# Antibody Fv substitutions against a Rieske domain-containing protein

The target is a Rieske domain-containing protein from Alphaproteobacteria: MSEVWHSVCARDEVQAGAMLPIEIGDMHIAVYNVDDEYFATDNICTHGFALLTDGFLDGDSVECALHGGCFNIRTGKALCEPVDVDLRTFRTRLVDDRVEVCIDGA

The starting Fv, with heavy (HC) and light (LC) chains each numbered sequentially: VH: EVQLQESGAELVRPGTSVKMSCKAAGYTFEYYPHGWVKQRPGHGLEWIGDIYPLYGITNYNEKFKGKATLTADTSSSTAYMQLSSLTSEDSALYYCARVNFKYAGALDYWGQGTLVTVSA VL: DIVMTQSPASLSASVGETVTITCRASENIEKYLTWYQQKQGKSPQLLVYNADKLAEGVPSRFSGSGSGTQFSLKINSLQPEDFGSYYCQHYDGYPRTFGTGTKLEIK

The predicted pose of the binder on its target:
């Protein structure tokens, strides 16, 4: 229904260039740190159902370990085959050195 | 607790269609893909396809394209499979199962199966 | 399609024995393999994922191993409730084919 912000990790739990799996209820979410900016997407590759946090982060691009599908972590955009469906993205913010992820209740 | 309840057994004639259901409980249905598996005596298990309601994605085994149609209704937490142009080769037990990402996309909970019998 | 071949197709063993069943993939599937157990008259149940990881609640007498094209499921100290059929399945692409199956009968 309304916006809900979840505190999911300390900022230093995700080092620059790293990513972290988090769960909010049944949602699997990946949190990324790129040059001390934080981003969040669904953590499930839309092609092979693998966790993206088990894959590789290179700049703004996350690559699924299973079949090499890749996404832009800022926009969720599918960048290369075999993936062709964009990821959901979630807004993030820092509050008191903790990363928060916004879940829209629609 | 996680539950998958499949619809009851079907006795149908060749050339007709049948639609079976798989109702989920105990989890947020649309966040999980659901797979469908065929089992005939002497043929083991065959993967038919899966559906991911959150993204509206379906994947089919090419062998079952044109035979099986997978849909989902998020408001009732129910996955459906329709089989068309039935023949005796379609007589089988059909399972629905949940894909769980905790287990690398394995099928962690299975329904009890829907028995389809095609007879003239 | 990747063909998954299990051996043996059937075997008999006594309670307390250790058995090993195998699954061979026609192509390199790395470790993208699962094992399921199907007891007589029941739905399949997940045992092992990623070739060697046990699903929650699976007894430690089960273990999976292998990579590439050769995989094994080992059952130590076989119990009466272990009889039934065992299937491997790969998930290195589509279709996600199942193995041919192994029927385990208790002597």
């Amino acid at each position: 229904m309304s916006e809900v912000w979840h505190s999911v990790c300390a900022r230093d739990e995700v080092q620059a260039g790293a990513m972290l799996p988090i769960e909010i209820g049944d949602m699997h979410i990946a949190v990324y740190n790129v040059d001390d900016e934080y981003f969040a997407t669904d953590n499930i590759c839309t092609h092979g159902f693998a966790l993206l946090t088990d894959g590789f982060l290179d700049g703004d691009s996350v690559e699924c370990a299973l079949h090499g599908g890749c996404f832009n972590i800022r926009t969720g955009k599918a960048l290369c085959e075999p993936v062709d469906v964009d990821l959901r993205t979630f807004r993030t913010r820092l509050v008191d050195d903790r990363v928060e992820v916004c879940i829209d209740g629609a | 607790e996680v539950q998958l309840q499949e619809s009851g057994a079907e006795l149908v004639r060749p050339g007709t269609s049948v639609k079976m259901s798989c109702k989920a409980a105990g989890y947020t249905f649309e966040y999980y893909p659901h797979g469908w598996v065929k089992q005939r005596p002497g043929h083991g298990l065959e993967w038919i396809g899966d559906i991911y309601p959150l993204y509206g994605i379906t994947n089919y085994n090419e062998k079952f394209k044109g035979k099986a149609t997978l849909t989902a209704d998020t408001s009732s937490s129910t996955a459906y499979m329709q089989l068309s142009s039935l023949t005796s080769e379609d007589s089988a037990l059909y399972y629905c199962a949940r894909v769980n990402f905790k287990y690398a996309g394995a099928l962690d909970y299975w329904g009890q199966g829907t028995l389809v019998t095609v007879s003239a | 399609d990747i063909v998954m071949t299990q051996s043996p197709a059937s075997l008999s063993a006594s309670v307390g024995e250790t058995v090993t069943i195998t699954c061979r993939a026609s192509e390199n599937i790395e470790k993208y393999l699962t094992w399921y157990q199907q007891k007589q008259g029941k739905s399949p149940q997940l045992l092992v994922y990623n070739a060697d990881k046990l699903a929650e609640g699976v007894p430690s007498r089960f273990s999976g191993s292998g990579s590439g094209t050769q995989f094994s499921l080992k059952i130590n100290s076989l119990q009466p409730e272990d009889f039934g059929s065992y299937y491997c399945q790969h998930y290195d692409g589509y279709p996600r084919t199942f193995g041919t199956g192994t029927k385990l009968e208790i002597k």

All structures and binding effects here are computed, not measured.

## Round 1: LC Y91I/Y94F/R96K

In CDR-L3, LC Y91 grazes target L66, Y94 rests against target H47, and R96 contacts target F49 while hydrogen bonding to the G48 backbone. Computed binding is essentially unchanged, so the starting design remains the current lead.

LC K96 loses the hydrogen bond, but F94 adds target G48 and LC D92 reaches target L66. These changes may offset each other.

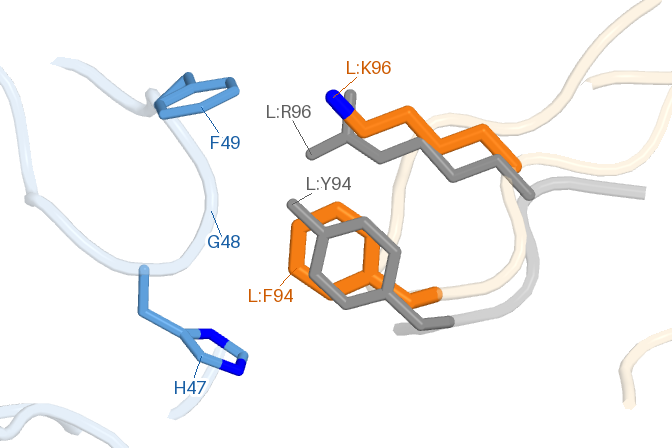
LC Y94F/R96K near target H47, G48 and F49, with old side chains gray, new ones orange and target residues blue. Dashes in these pictures mark polar contacts in a single prediction; the discussion ignores those that don't recur across predictions.

## Round 2: HC Y31G/Y52F/F101L

HC Y31 (CDR-H1) lies against target D26 and M27. HC Y52 (CDR-H2) and F101 (CDR-H3) both meet target F49, with F101 also touching I44. The set is predicted to be harmless but no help, and is dropped.

HC F52 and L101 keep target F49, suggesting that nonpolar surface is what counts there. CDR-H1 loses much of its hold on target D26, perhaps balanced by new contacts from HC L54 and Y55.

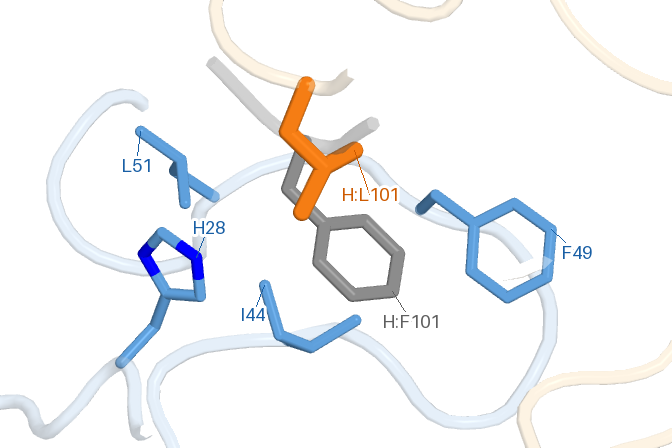
HC F101L beside target H28, I44, F49 and L51.

## Round 3: HC T28I/Y31H/L54V

HC T28 hydrogen bonds to target D26 through both backbone and side chain, HC Y31 covers target D26 and M27, and HC L54 leans on target R88. This variant ranks worse.

No reliable pose emerges. Isoleucine lacks threonine's hydroxyl for the aspartate, which could contribute, but the substitutions cannot be separated.

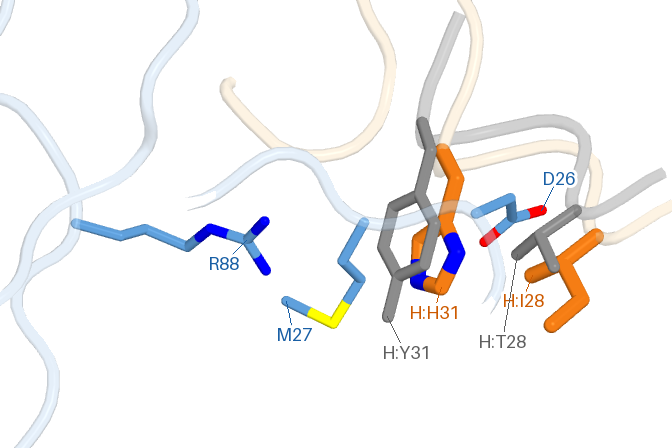
HC T28I/Y31H near target D26, M27 and R88.

## Round 4: HC I57T

HC I57, in CDR-H2, sits against target T46 and V85. Computed binding goes up sharply, and this becomes the current lead.

Threonine keeps both contacts and adds a hydrogen bond to the target T46 backbone. It probably suits the spot because its methyl still packs while its hydroxyl satisfies a polar group. Elsewhere, HC F101 gains target A50 and L51, LC Y94 shifts from target H47 to H67, and LC Y32 and G93 lose contacts.

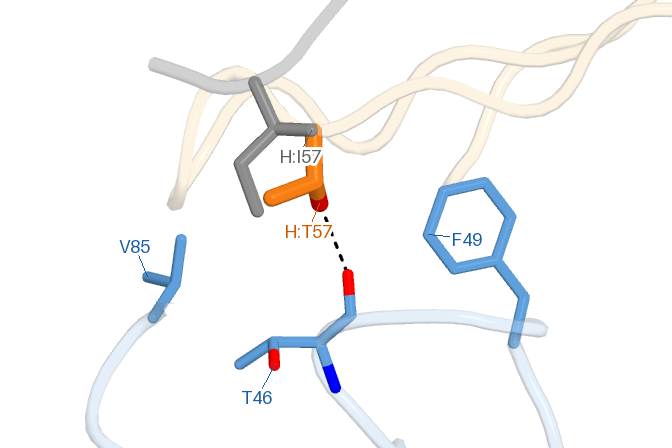
HC I57T with target T46, F49 and V85.

## Round 5: HC T28S/T57R/K102Y

HC T28 bonds to target D26, HC T57 bonds to the target T46 backbone, and HC K102 in CDR-H3 only brushes target H28. The calculation strongly disfavors the combination.

The pose is too uncertain to read. Arginine is a plausible culprit, since it replaces the helpful threonine with a long, charged side chain.

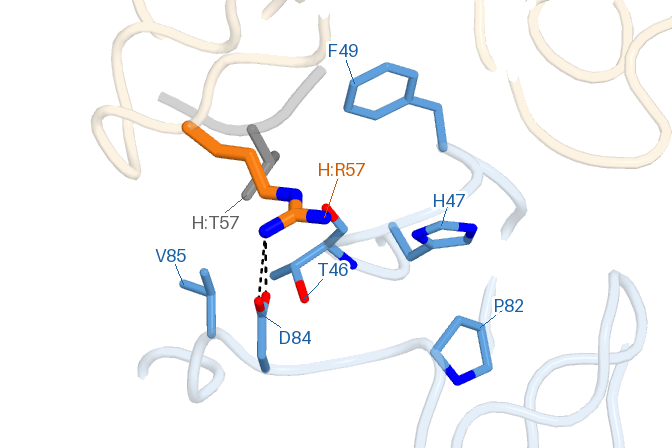
HC T57R among target T46, H47, F49, P82, D84 and V85.

## Round 6: HC Y31D/P33A and LC Y94D

HC Y31 contacts target D26 and M27, HC P33 meets target F49, and LC Y94 spans target G48, L66 and H67. Computed binding goes down.

HC D31 forms a salt bridge with target R88, but HC A33 has no stable contact, LC D94 hardly reaches target H67, and HC F101 loses several partners. The charge pair apparently cannot repay the lost packing.

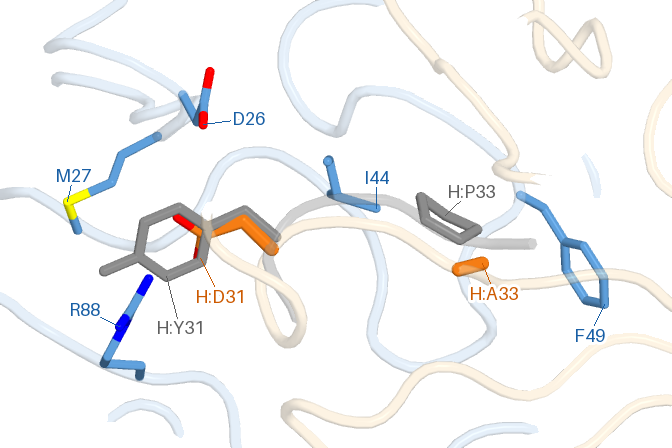
HC Y31D/P33A with target D26, M27, I44, F49 and R88.

## Round 7: HC Y55V/N59Y and LC G93R

HC Y55, in CDR-H2, hydrogen bonds to target D42 and the R88 backbone while lying against T46, V85 and R88. HC N59 skims target H47, G48, F49 and H67, and LC G93 skims target L66. The variant ranks far worse.

There is no dependable pose. Valine has neither tyrosine's reach nor its hydroxyl, though crowding from the other substitutions could also matter.

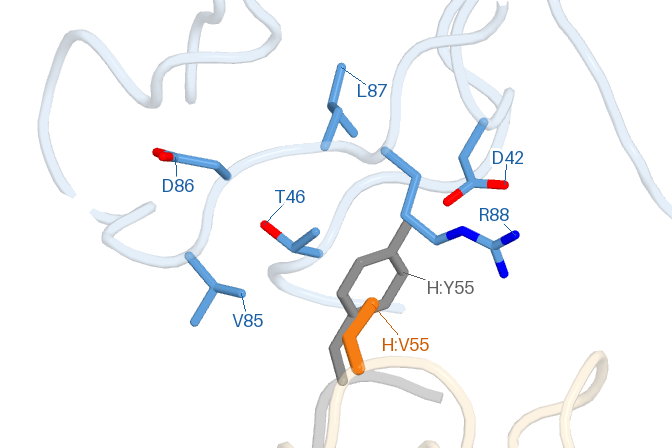
HC Y55V near target D42, T46, V85, D86, L87 and R88.

## Round 8: HC K102Y

Here HC K102, with its faint contact to target H28, changes alone. The substitution is predicted to be harmful.

The tyrosine hydrogen bonds to target E23 and H28 and touches L51. Meanwhile HC Y32 loses target D26 and LC Y94 loses target G48, so the new contacts may come at the price of a shifted pose.

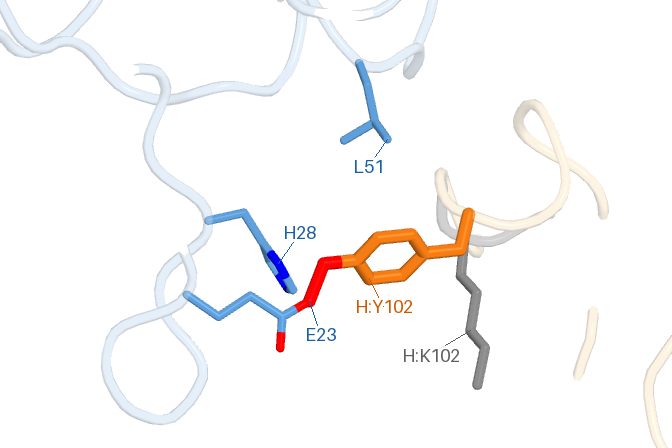
HC K102Y with target E23, H28 and L51, the old binder overlaid on the new pose.

## Round 9: HC D50L/Y52F/F101W

All three HC residues meet target F49. HC Y52 also touches target I44, and HC F101 extends across target H28, I44, A50 and L51. The calculation disfavors this set.

Each replacement keeps the same partners, and HC N59 gains target F49, so the contacts do not explain the decline.

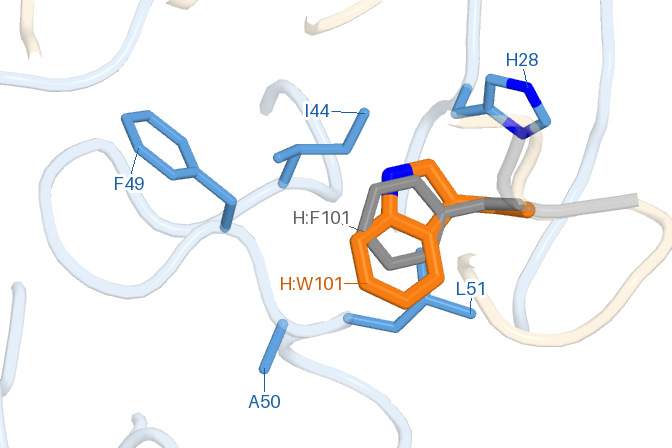
HC F101W against target H28, I44, F49, A50 and L51.

## Round 10: LC Y91L

LC Y91 has only a glancing contact with target L66. Computed binding holds about level, and the current lead stays.

Leucine makes no consistent target contact, suggesting the ring contributes little.

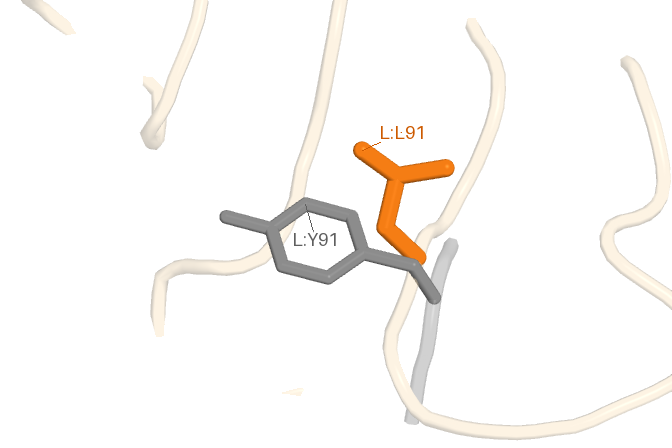
LC Y91L, with no target residue close enough to draw.

## Round 11: HC T57V

HC T57 touches target T46 and V85 and bonds to the T46 backbone. With valine there, computed binding falls steeply.

Only the target V85 contact survives at this position. Valine has nearly threonine's shape but no hydroxyl, so the round 4 gain likely comes from the hydrogen bond rather than smaller size.

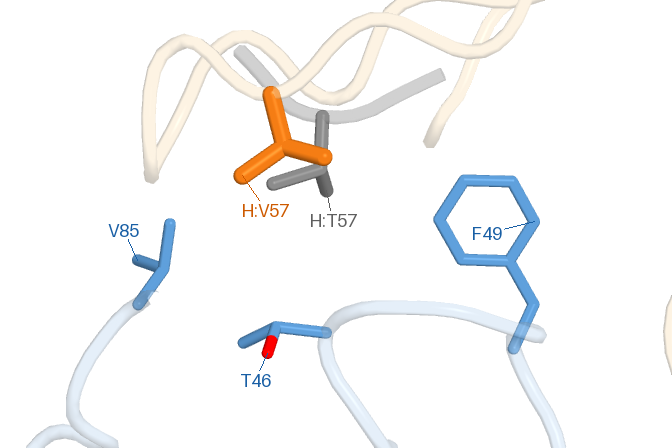
HC T57V beside target T46, F49 and V85.

## Round 12: HC Y32P/T57I/N59G

HC Y32 hydrogen bonds to target D26, HC T57 to the target T46 backbone, and HC N59 sits loosely by target H47. These substitutions are predicted to be very harmful.

No trustworthy pose results. Restoring isoleucine undoes round 4, which may be explanation enough, and proline also removes a hydroxyl facing target D26.

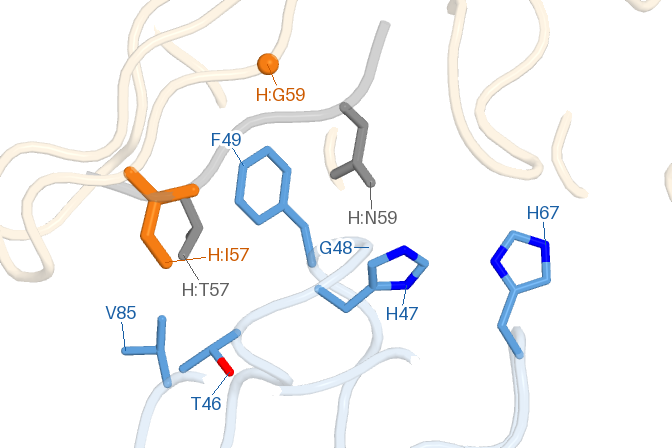
HC T57I/N59G near target T46, H47, G48, F49, H67 and V85.

## Round 13: HC T28F/Y31S/F101T

HC T28 and Y31 flank target D26, while HC F101 covers the largely nonpolar patch around target F49. The result ranks much worse.

The pose is unresolved. Threonine is probably too small for that patch, and phenylalanine has no hydroxyl for target D26, but neither effect is isolated.

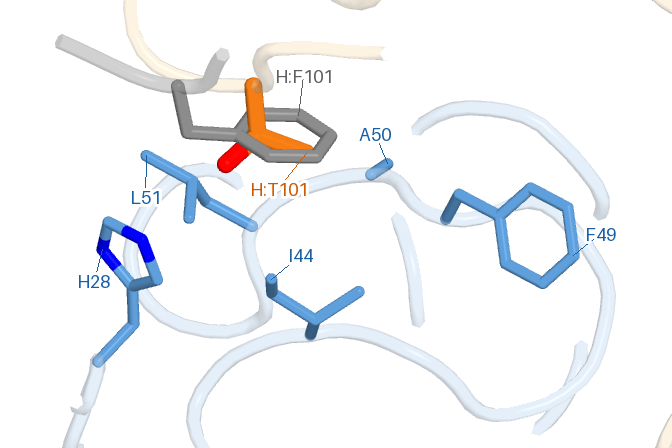
HC F101T facing target H28, I44, F49, A50 and L51.

## Round 14: HC Y31H/Y32I/P33W

This CDR-H1 stretch contacts target D26 and M27 through its tyrosines and target F49 through its proline. Computed binding drops heavily.

The model finds no convincing pose. Swapping compact proline for tryptophan could crowd target F49 or reshape the loop, on top of the lost HC Y32 hydroxyl.

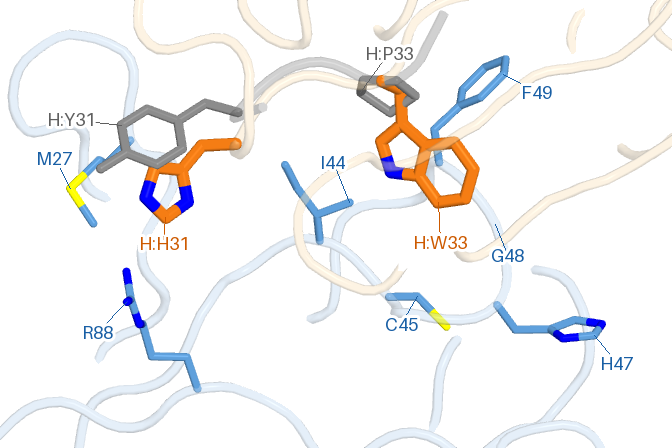
HC Y31H/P33W among target M27, I44, C45, H47, G48, F49 and R88.

## Round 15: HC Y32W

HC Y32 rests on target D26 and hydrogen bonds to it. Tryptophan is disfavored by the calculation.

The larger ring contacts target H28 instead. Losing the aspartate probably contributes, although round 2 absorbs that loss alongside other changes.

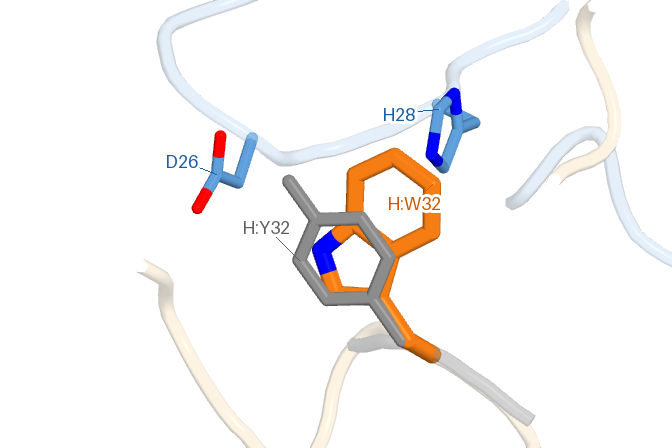
HC Y32W near target D26 and H28.

## Round 16: HC T28S and LC Y91L/G93T

HC T28 bonds to target D26, while LC Y91 and G93 just graze target L66. The variant ranks better and becomes the current lead.

HC S28 preserves the hydrogen bonds, LC L91 has no lasting contact, and LC T93 still only grazes target L66. These contacts leave the gain unexplained. LC Y91L is neutral alone, which points to the other substitutions or the combination.

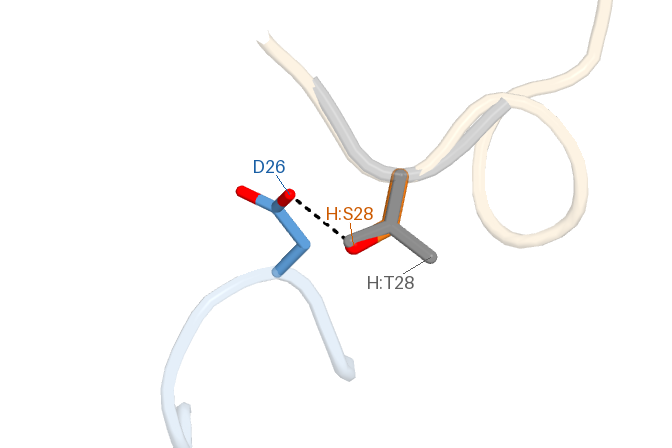
HC T28S next to target D26.

## The best design

The best design carries HC T28S/I57T and LC Y91L/G93T: VH: EVQLQESGAELVRPGTSVKMSCKAAGYSFEYYPHGWVKQRPGHGLEWIGDIYPLYGTTNYNEKFKGKATLTADTSSSTAYMQLSSLTSEDSALYYCARVNFKYAGALDYWGQGTLVTVSA VL: DIVMTQSPASLSASVGETVTITCRASENIEKYLTWYQQKQGKSPQLLVYNADKLAEGVPSRFSGSGSGTQFSLKINSLQPEDFGSYYCQHLDTYPRTFGTGTKLEIK

It ranks far better than the start, with moderate confidence in the predicted interface.

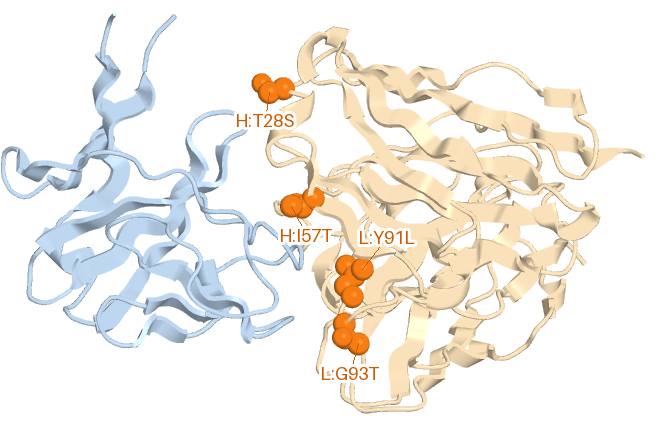
The final complex, target pale blue and binder pale orange, with side chains that differ from the start as orange spheres.

## What this target wants

The predictions most clearly favor threonine at HC 57, offering a hydroxyl to the target T46 backbone while packing against V85. Nearby, they favor keeping HC Y55 to bridge target D42 and R88, though it is never changed alone.

At target D26, the favored partners are hydroxyl-bearing: serine or threonine at HC 28 and tyrosine at HC 32, with HC Y31 alongside. Target F49 is best served by the existing HC P33, D50, Y52 and F101, the last providing broad nonpolar coverage. LC Y94 supplies a ring against target L66 and H67, and both it and LC R96 bond to the target F49 backbone. LC 91 appears tolerant.

The calculations argue against valine or isoleucine at HC 57, tryptophan at HC 32, tyrosine at HC 102, and trading established packing for a salt bridge.